The target is the bacterial glycine cleavage system H protein: MQIPEDLRYAQNHEWLRQTGDTVRLGISDFAQDALGDIVFVDLPEVGTSFSAGDTFGEVESTKSVSDVYCPIDATVSAVNGALDDAPELINADPYGEGWFIELTPGDGATLDGLMDAAAYREYTE

The starting binder is a nanobody, numbered sequentially along its chain: EVQLVESGGGTVQPGGSLRLSCEVSGTDTRIRKMGWDRQAPGKQRELVATIRGRSRTEYADSVKGRFAISRDKDKNTVYLEMNNLKPEDTAVYYCDVRSYIRSTGEIVDSWGQGTQVTVSS

Predicted complex (target, then binder):
Amino acid sequence: MQIPEDLRYAQNHEWLRQTGDTVRLGISDFAQDALGDIVFVDLPEVGTSFSAGDTFGEVESTKSVSDVYCPIDATVSAVNGALDDAPELINADPYGEGWFIELTPGDGATLDGLMDAAAYREYTE
Amino acid sequence: EVQLVESGGGTVQPGGSLRLSCEVSGTDTRIRKMGWDRQAPGKQRELVATIRGRSRTEYADSVKGRFAISRDKDKNTVYLEMNNLKPEDTAVYYCDVRSYIRSTGEIVDSWGQGTQVTVSS
């Protein structure tokens, strides 16, 4: 089970990586493994705004369909279009090519309330 | 088997409006992409508009700002609102769908029989 040390994690298994003014979001290695082979994702349009806790999309595997959540107030700045034709990238490279969206955090929004890798490891045990 | 039925075509004057619809029926499927192509007499089929998921749309340059694609979230129906129609929009319009078939695991591309849109002065 891979849990990169430089990320923050949400209770619904989203990972967040902040680089400067933007945040990249995907689902963890734990989440993709639990879902199985991913066959579809429904991602929002660039420019869509969300409040913390909102559903921003969904993921369908051969086993199930699950919502994915935005854990901070933010606006979508980019969407990973590669997932439209190659959703299996989420299984193969969940922290790299399998990213879902990039976000611009809203005023005052931070990742401080999210789990670090140690806390997430305990959470998934 | 996936089946597609287009409707809403007809004849209108330039500047007029039409709304096309396409109902998708068949076995237990997950629709990845829905869209519309068109083919005018003597020309190749061209992409008009696509929708992925709930709201991610793409349009041909020739129809941007005039056409709007949407889908009914609870039904497998896609719509094309066509406004400010021009004679060059005259064509047979085909609904197209890319589906994941849950029972077989296959990805299937399907097209309907087409609906005629005629814009005449």
């Amino acid at each position: 089970m891979q849990i990169p040390e430089d990320l923050r994690y949400a209770q619904n298994h989203e990972w967040l990586r902040q680089t400067g003014d933007t945040v990249r979001l995907g689902i963890s290695d734990f989440a993709q493994d639990a879902l199985g082979d991913i066959v579809f994702v429904d991602l929002p349009e660039v420019g869509t705004s969300f409040s913390a806790g909102d559903t921003f999309g969904e993921v369908e595997s051969t086993k199930s369909v699950s919502d994915v959540y935005c854990p901070i107030d933010a606006t979508v700045s980019a969407v990973n279009g590669a997932l439209d034709d190659a959703p299996e990238l989420i299984n193969a490279d969940p922290y790299g090519e399998g990213w879902f969206i990039e976000l611009t955090p809203g005023d005052g929004a931070t990742l401080d309330g999210l789990m670090d890798a140690a806390a997430y490891r305990e959470y998934t045990e | 088997e996936v089946q597609l039925v287009e409707s809403g075509g007809g004849t209108v004057q330039p500047g007029g409006s039409l709304r096309l619809s396409c109902e998708v029926s068949g076995t237990d499927t997950r629709i990845r992409k829905m869209g519309w192509d068109r083919q005018a007499p003597g020309k190749q089929r061209e992409l008009v508009a696509t929708i992925r998921g709930r709201s991610r749309t793409e349009y041909a340059d020739s129809v941007k700002g005039r056409f709007a694609i949407s889908r009914d979230k609870d039904k497998n129906t896609v719509y094309l609102e066509m406004n400010n129609l021009k004679p060059e929009d005259t064509a047979v319009y085909y609904c197209d769908v890319r589906s994941y078939i849950r029972s077989t695991g296959e990805i299937v591309d399907s097209w309907g029989q087409g609906t005629q849109v005629t814009v005449s002065s």

All structures and binding effects described here are computed predictions, not measurements.

Does the R102Y variant hold on to the target more tightly? Seemingly yes, by prediction. With arginine at this CDR3 position, the starting design cannot be placed reliably on the target. Tyr102 lies against the target's Glu60 and hydrogen-bonds to it, and its rigid ring may help settle the loop. This variant becomes the current lead.

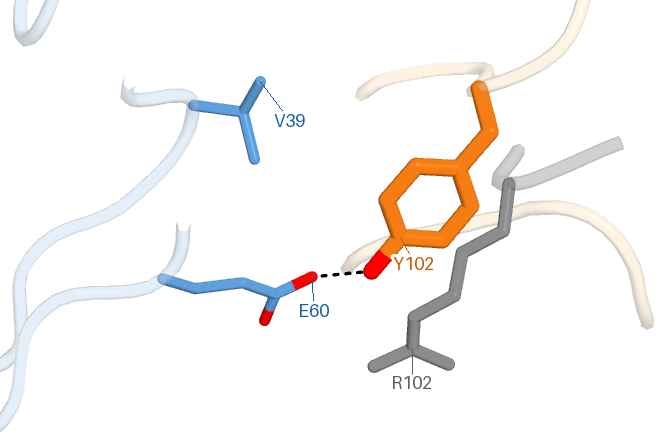
R102Y near the target's Val39 and Glu60, with the old side chain gray, the new one orange and target residues blue. Each close-up shows one of several predicted models, with close polar atoms joined by dashes; the discussion ignores those that don't recur across predictions.

Is binding diminished in the R52K variant? No; it is predicted to be enhanced. In CDR2, Lys52 still rests against the target's Asp84 but lacks arginine's salt bridge to it, and the binder's Tyr102 lies less closely against Glu60. In exchange, the binder's Arg32 hydrogen-bonds to the backbone of the target's Asp85, Lys33 pairs with that residue's charge, and Arg54 meets the target's Asp42. The benefit probably comes from this wider rearrangement. R52K is carried forward.

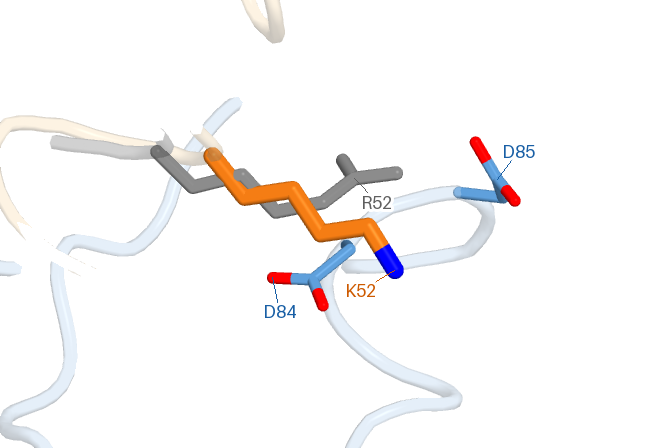
R52K with the target's Asp84 and Asp85.

If we make S55G, do we lose affinity? Yes, predicted affinity falls sharply. Ser55 in CDR2 only grazes the target's Leu43 and Glu45, yet with glycine no dependable binding arrangement emerges. Such light contacts do not explain the loss; glycine may make the loop too flexible.

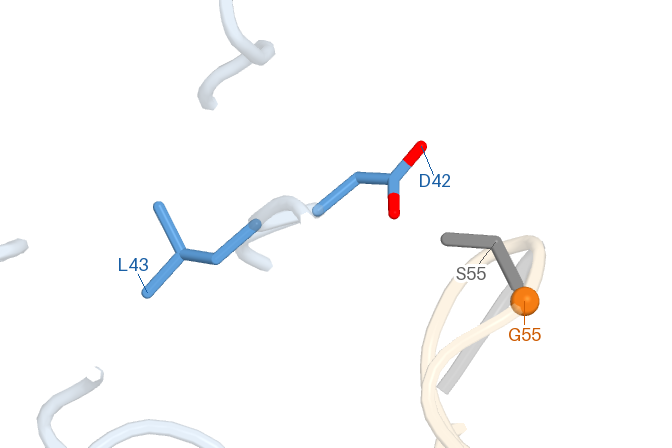
S55G with the target's Asp42 and Leu43.

Compare the Y100R variant with the current lead: which binds more tightly? The lead does, by a wide predicted margin. Tyr100 in CDR3 covers the target's Val39, whereas the arginine variant finds no convincing position. A charged side chain is probably a poor substitute for a ring against this hydrophobic residue.

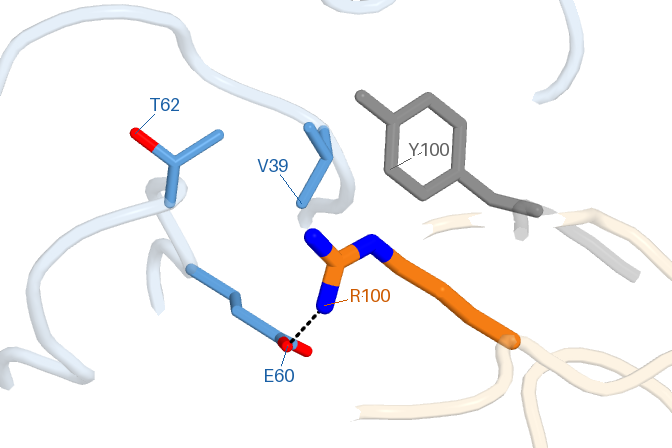
Y100R with the target's Val39, Glu60 and Thr62.

If we introduce R30K/R32L, should we expect the binder to improve? No, expect a steep decline. In the lead's CDR1, Arg30 leans on the target's Phe40 and forms a salt bridge with Glu60, while Arg32 hydrogen-bonds to the target backbone at Val39 and Asp85 and rests on Pro87. The double variant has no reliable placement, and this comparison alone cannot divide the blame.

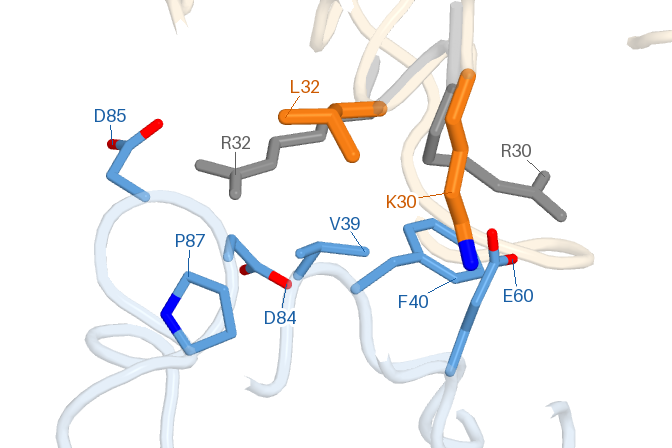
R30K/R32L laid onto the earlier design's pose, with the target's Val39, Phe40, Glu60, Asp84, Asp85 and Pro87.

Does the K33H/R54T variant grip the target more tightly? Seemingly yes, in the model. In CDR1, His33 replaces lysine's salt bridge to the target's Asp85 with a hydrogen bond. In CDR2, Thr54 gives up arginine's salt bridges to the target's Asp42 and Glu58, but stays against Asp42, keeps the backbone hydrogen bond to it and adds a side-chain one. Shorter polar residues may fit these acidic sites more neatly, though neither mutation can be credited alone. Both join the current lead.

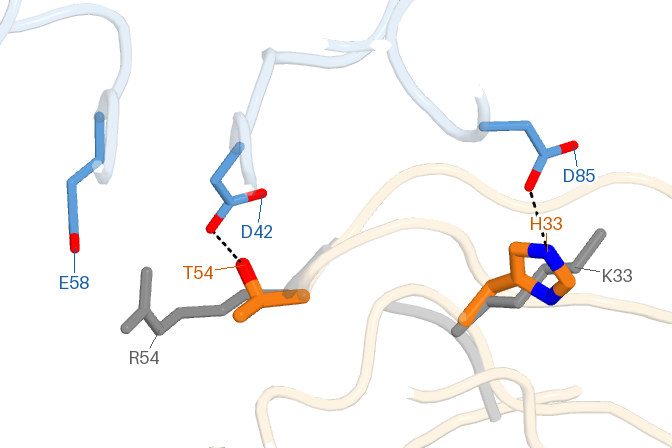
K33H/R54T with the target's Asp42, Glu58 and Asp85.

Is binding diminished in the I107F variant? Yes, greatly, according to the prediction. Ile107 in CDR3 has no lasting contact with the target, and phenylalanine only brushes the target's Val39. Meanwhile, the binder's Arg32 and His33 lose their hydrogen bonds to Asp85, and Arg32 moves from the target's Pro87 to Phe40. The binder's Arg30 gains contacts with Glu58 and Glu60, apparently too little compensation. The bulky ring may push the loops out of position.

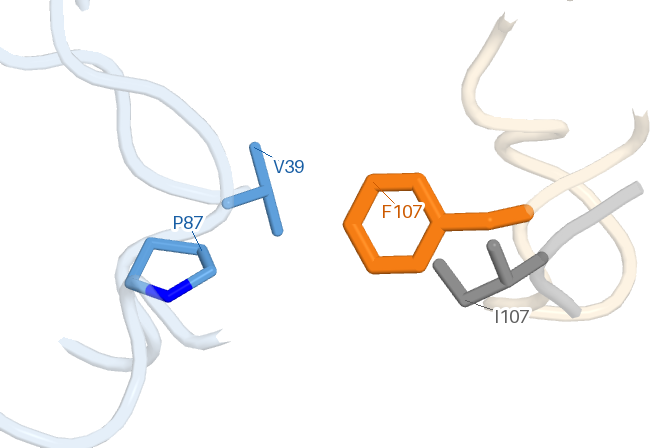
I107F with the target's Val39 and Pro87.

If we make R30K alone, do we lose affinity? Yes, computed affinity falls. Lys30 preserves both the contact with the target's Phe40 and the salt bridge to Glu60, and also lies against that glutamate, so the contacts do not account for the decline. Arginine's flat, charged tip may simply suit a site between a ring and a carboxylate better.

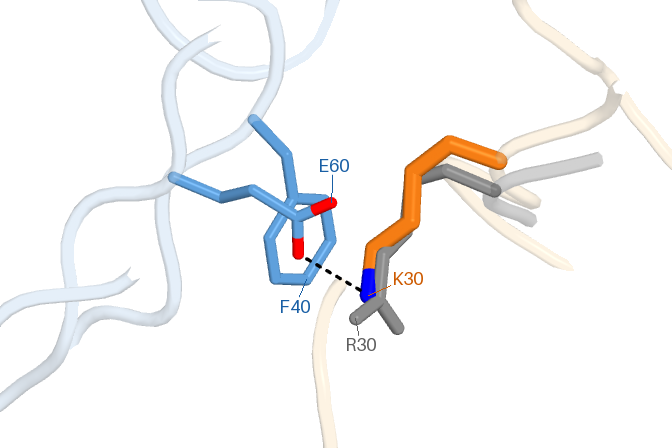
R30K with the target's Phe40 and Glu60.

Compare Y100R, now made alongside His33 and Thr54, with the current lead: which binds more tightly? The lead is predicted to, by far. Arg100 reaches the target's Val39 as tyrosine does, but the binder's Arg30 shifts from Phe40 toward Glu60, and Arg32 leaves the Asp85 backbone and Pro87 for Phe40. Touching Val39 seems insufficient; the tyrosine ring may also help hold CDR1 in place.

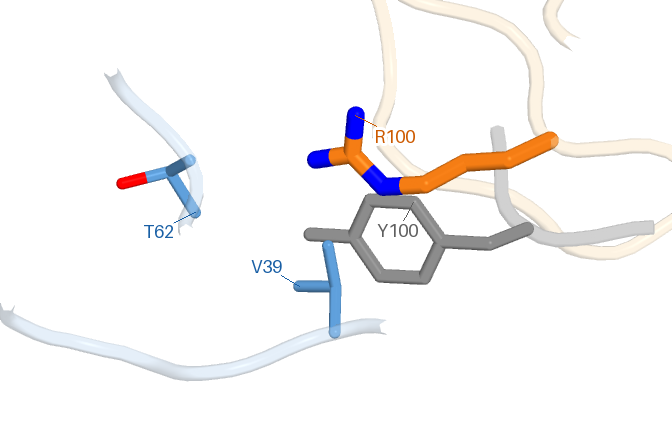
Y100R with the target's Val39 and Thr62.

If we introduce R32L by itself, should we expect an improvement? No, expect a large decline, with no trustworthy placement on the target. Leucine's side chain cannot reproduce Arg32's hydrogen bonds to the target backbone at Val39 and Asp85, and hydrophobic contact with Pro87 would probably not replace them. This mutation could be enough to explain the R30K/R32L result.

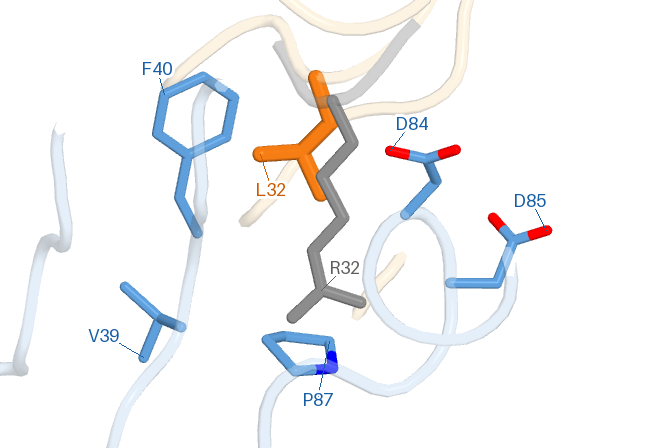
R32L laid onto the earlier design's pose, with the target's Val39, Phe40, Asp84, Asp85 and Pro87.

Does the D28G/I107F variant hold the target more tightly? Seemingly not; its predicted grip loosens drastically. Neither Asp28 in CDR1 nor Ile107 in CDR3 touches the target consistently, yet the variant settles into no reliable arrangement. I107F is already very unfavorable alone, so the effect of D28G remains unknown.

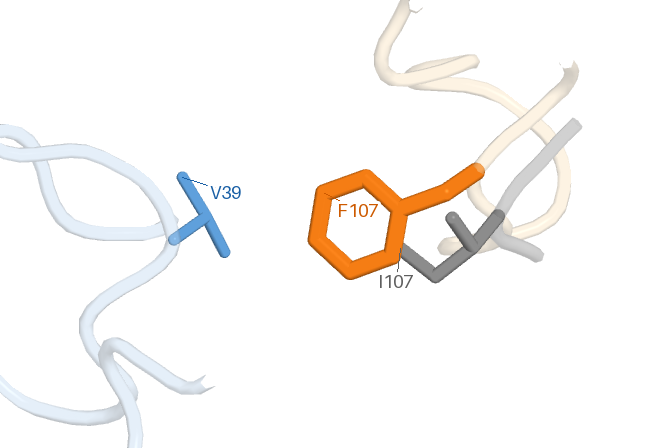
The I107F mutation with the target's Val39.

Is binding diminished in the G53E variant? Yes, the model has it severely diminished. Gly53 in CDR2 skims the target's Phe40 and Asp42, and with glutamate the binder cannot be positioned with confidence. The new side chain probably crowds this close approach and brings a negative charge near Asp42.

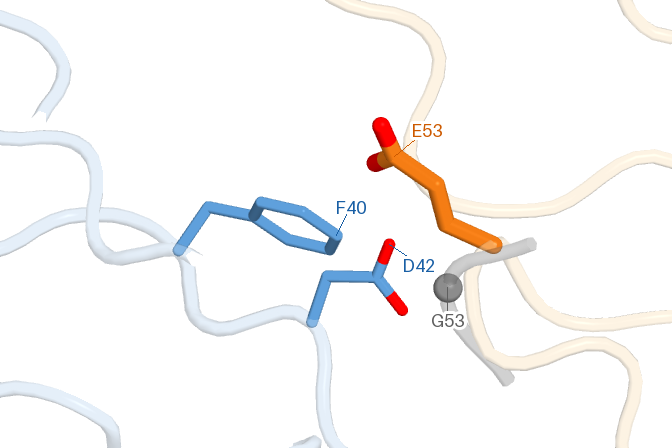
G53E with the target's Phe40 and Asp42.

If we make S55G in the lead that carries His33 and Thr54, do we lose affinity? Yes, predicted affinity drops steeply here too. Ser55 now lightly touches the target from Asp42 through Glu45, and glycine again leaves the placement unresolved. The same result in both backgrounds supports a role for serine in shaping CDR2.

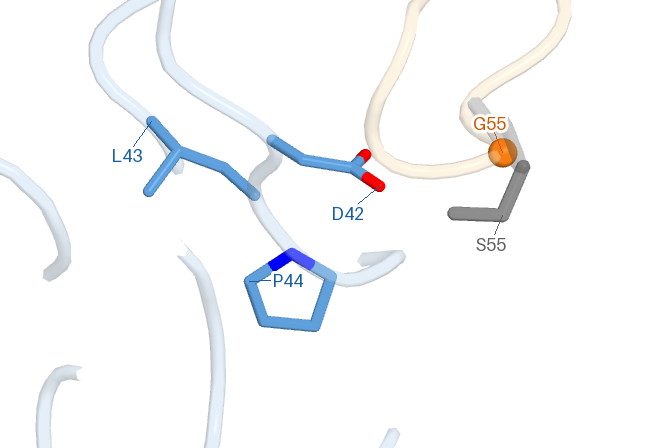
S55G laid onto the earlier design's pose, with the target's Asp42, Leu43 and Pro44.

Compare the Y102F variant with the current lead: which binds more tightly? Neither; they look equivalent in the model. Tyr102 lies against the target's Glu60 and hydrogen-bonds to it, whereas phenylalanine, lacking the hydroxyl, rests on the target's Val39. The ring therefore seems to matter more than the hydrogen bond, or the new hydrophobic contact offsets its loss. The lead keeps tyrosine.

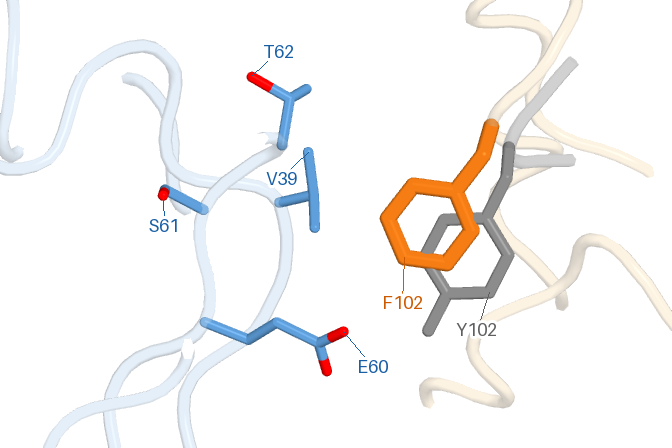
Y102F with the target's Val39, Glu60, Ser61 and Thr62.

If we introduce R32Q, should we expect the binder to improve? No, expect a major decline. Gln32 sits against the target's Phe40, giving up arginine's contact with Pro87 and its hydrogen bonds to the Val39 and Asp85 backbone. The binder's His33 also releases Asp85, while Arg30 gains contacts with the target's Glu58 and Glu60. Since both leucine and glutamine fare poorly, the site appears to need arginine's reach and hydrogen-bonding tip.

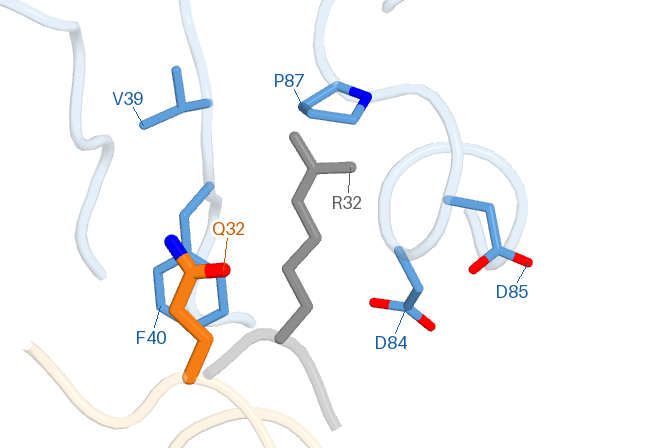
R32Q with the target's Val39, Phe40, Asp84, Asp85 and Pro87.

The best design overall carries K33H/R52K/R54T/R102Y. It is predicted to bind far better than the starting nanobody, with moderate confidence in the modelled interface.

Its sequence is: EVQLVESGGGTVQPGGSLRLSCEVSGTDTRIRHMGWDRQAPGKQRELVATIKGTSRTEYADSVKGRFAISRDKDKNTVYLEMNNLKPEDTAVYYCDVRSYIYSTGEIVDSWGQGTQVTVSS

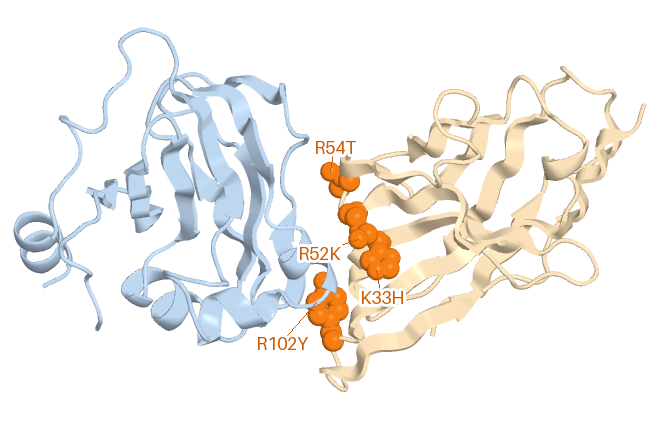
The final complex, with the target pale blue, the binder pale orange and side chains that differ from the start as orange spheres.

Against this acidic surface, the predictions favor carefully placed arginines: binder Arg32 spanning the target backbone at Val39 and Asp85, and Arg30 beside Phe40 and Glu60. Binder Arg56 and Arg98 form salt bridges with Asp84 and Asp85 respectively, and the Thr57 backbone bonds to Glu45, although these positions are untested. The predictions also favor aromatic rings in CDR3, with Tyr100 over the target's Val39 and tyrosine or phenylalanine at 102.

More positive charge is not always preferred. The binder does better in the model with lysine at 52 against the target's Asp84, and with the shorter polar pair His33 and Thr54 facing Asp85 and Asp42. Binder positions with little or no contact matter too, so keep Gly53, Ser55 and Ile107. The predictions argue against replacing Arg30 or Arg32, and against an acidic side chain at 53, glycine at 55, arginine at 100 or a bulky ring at 107.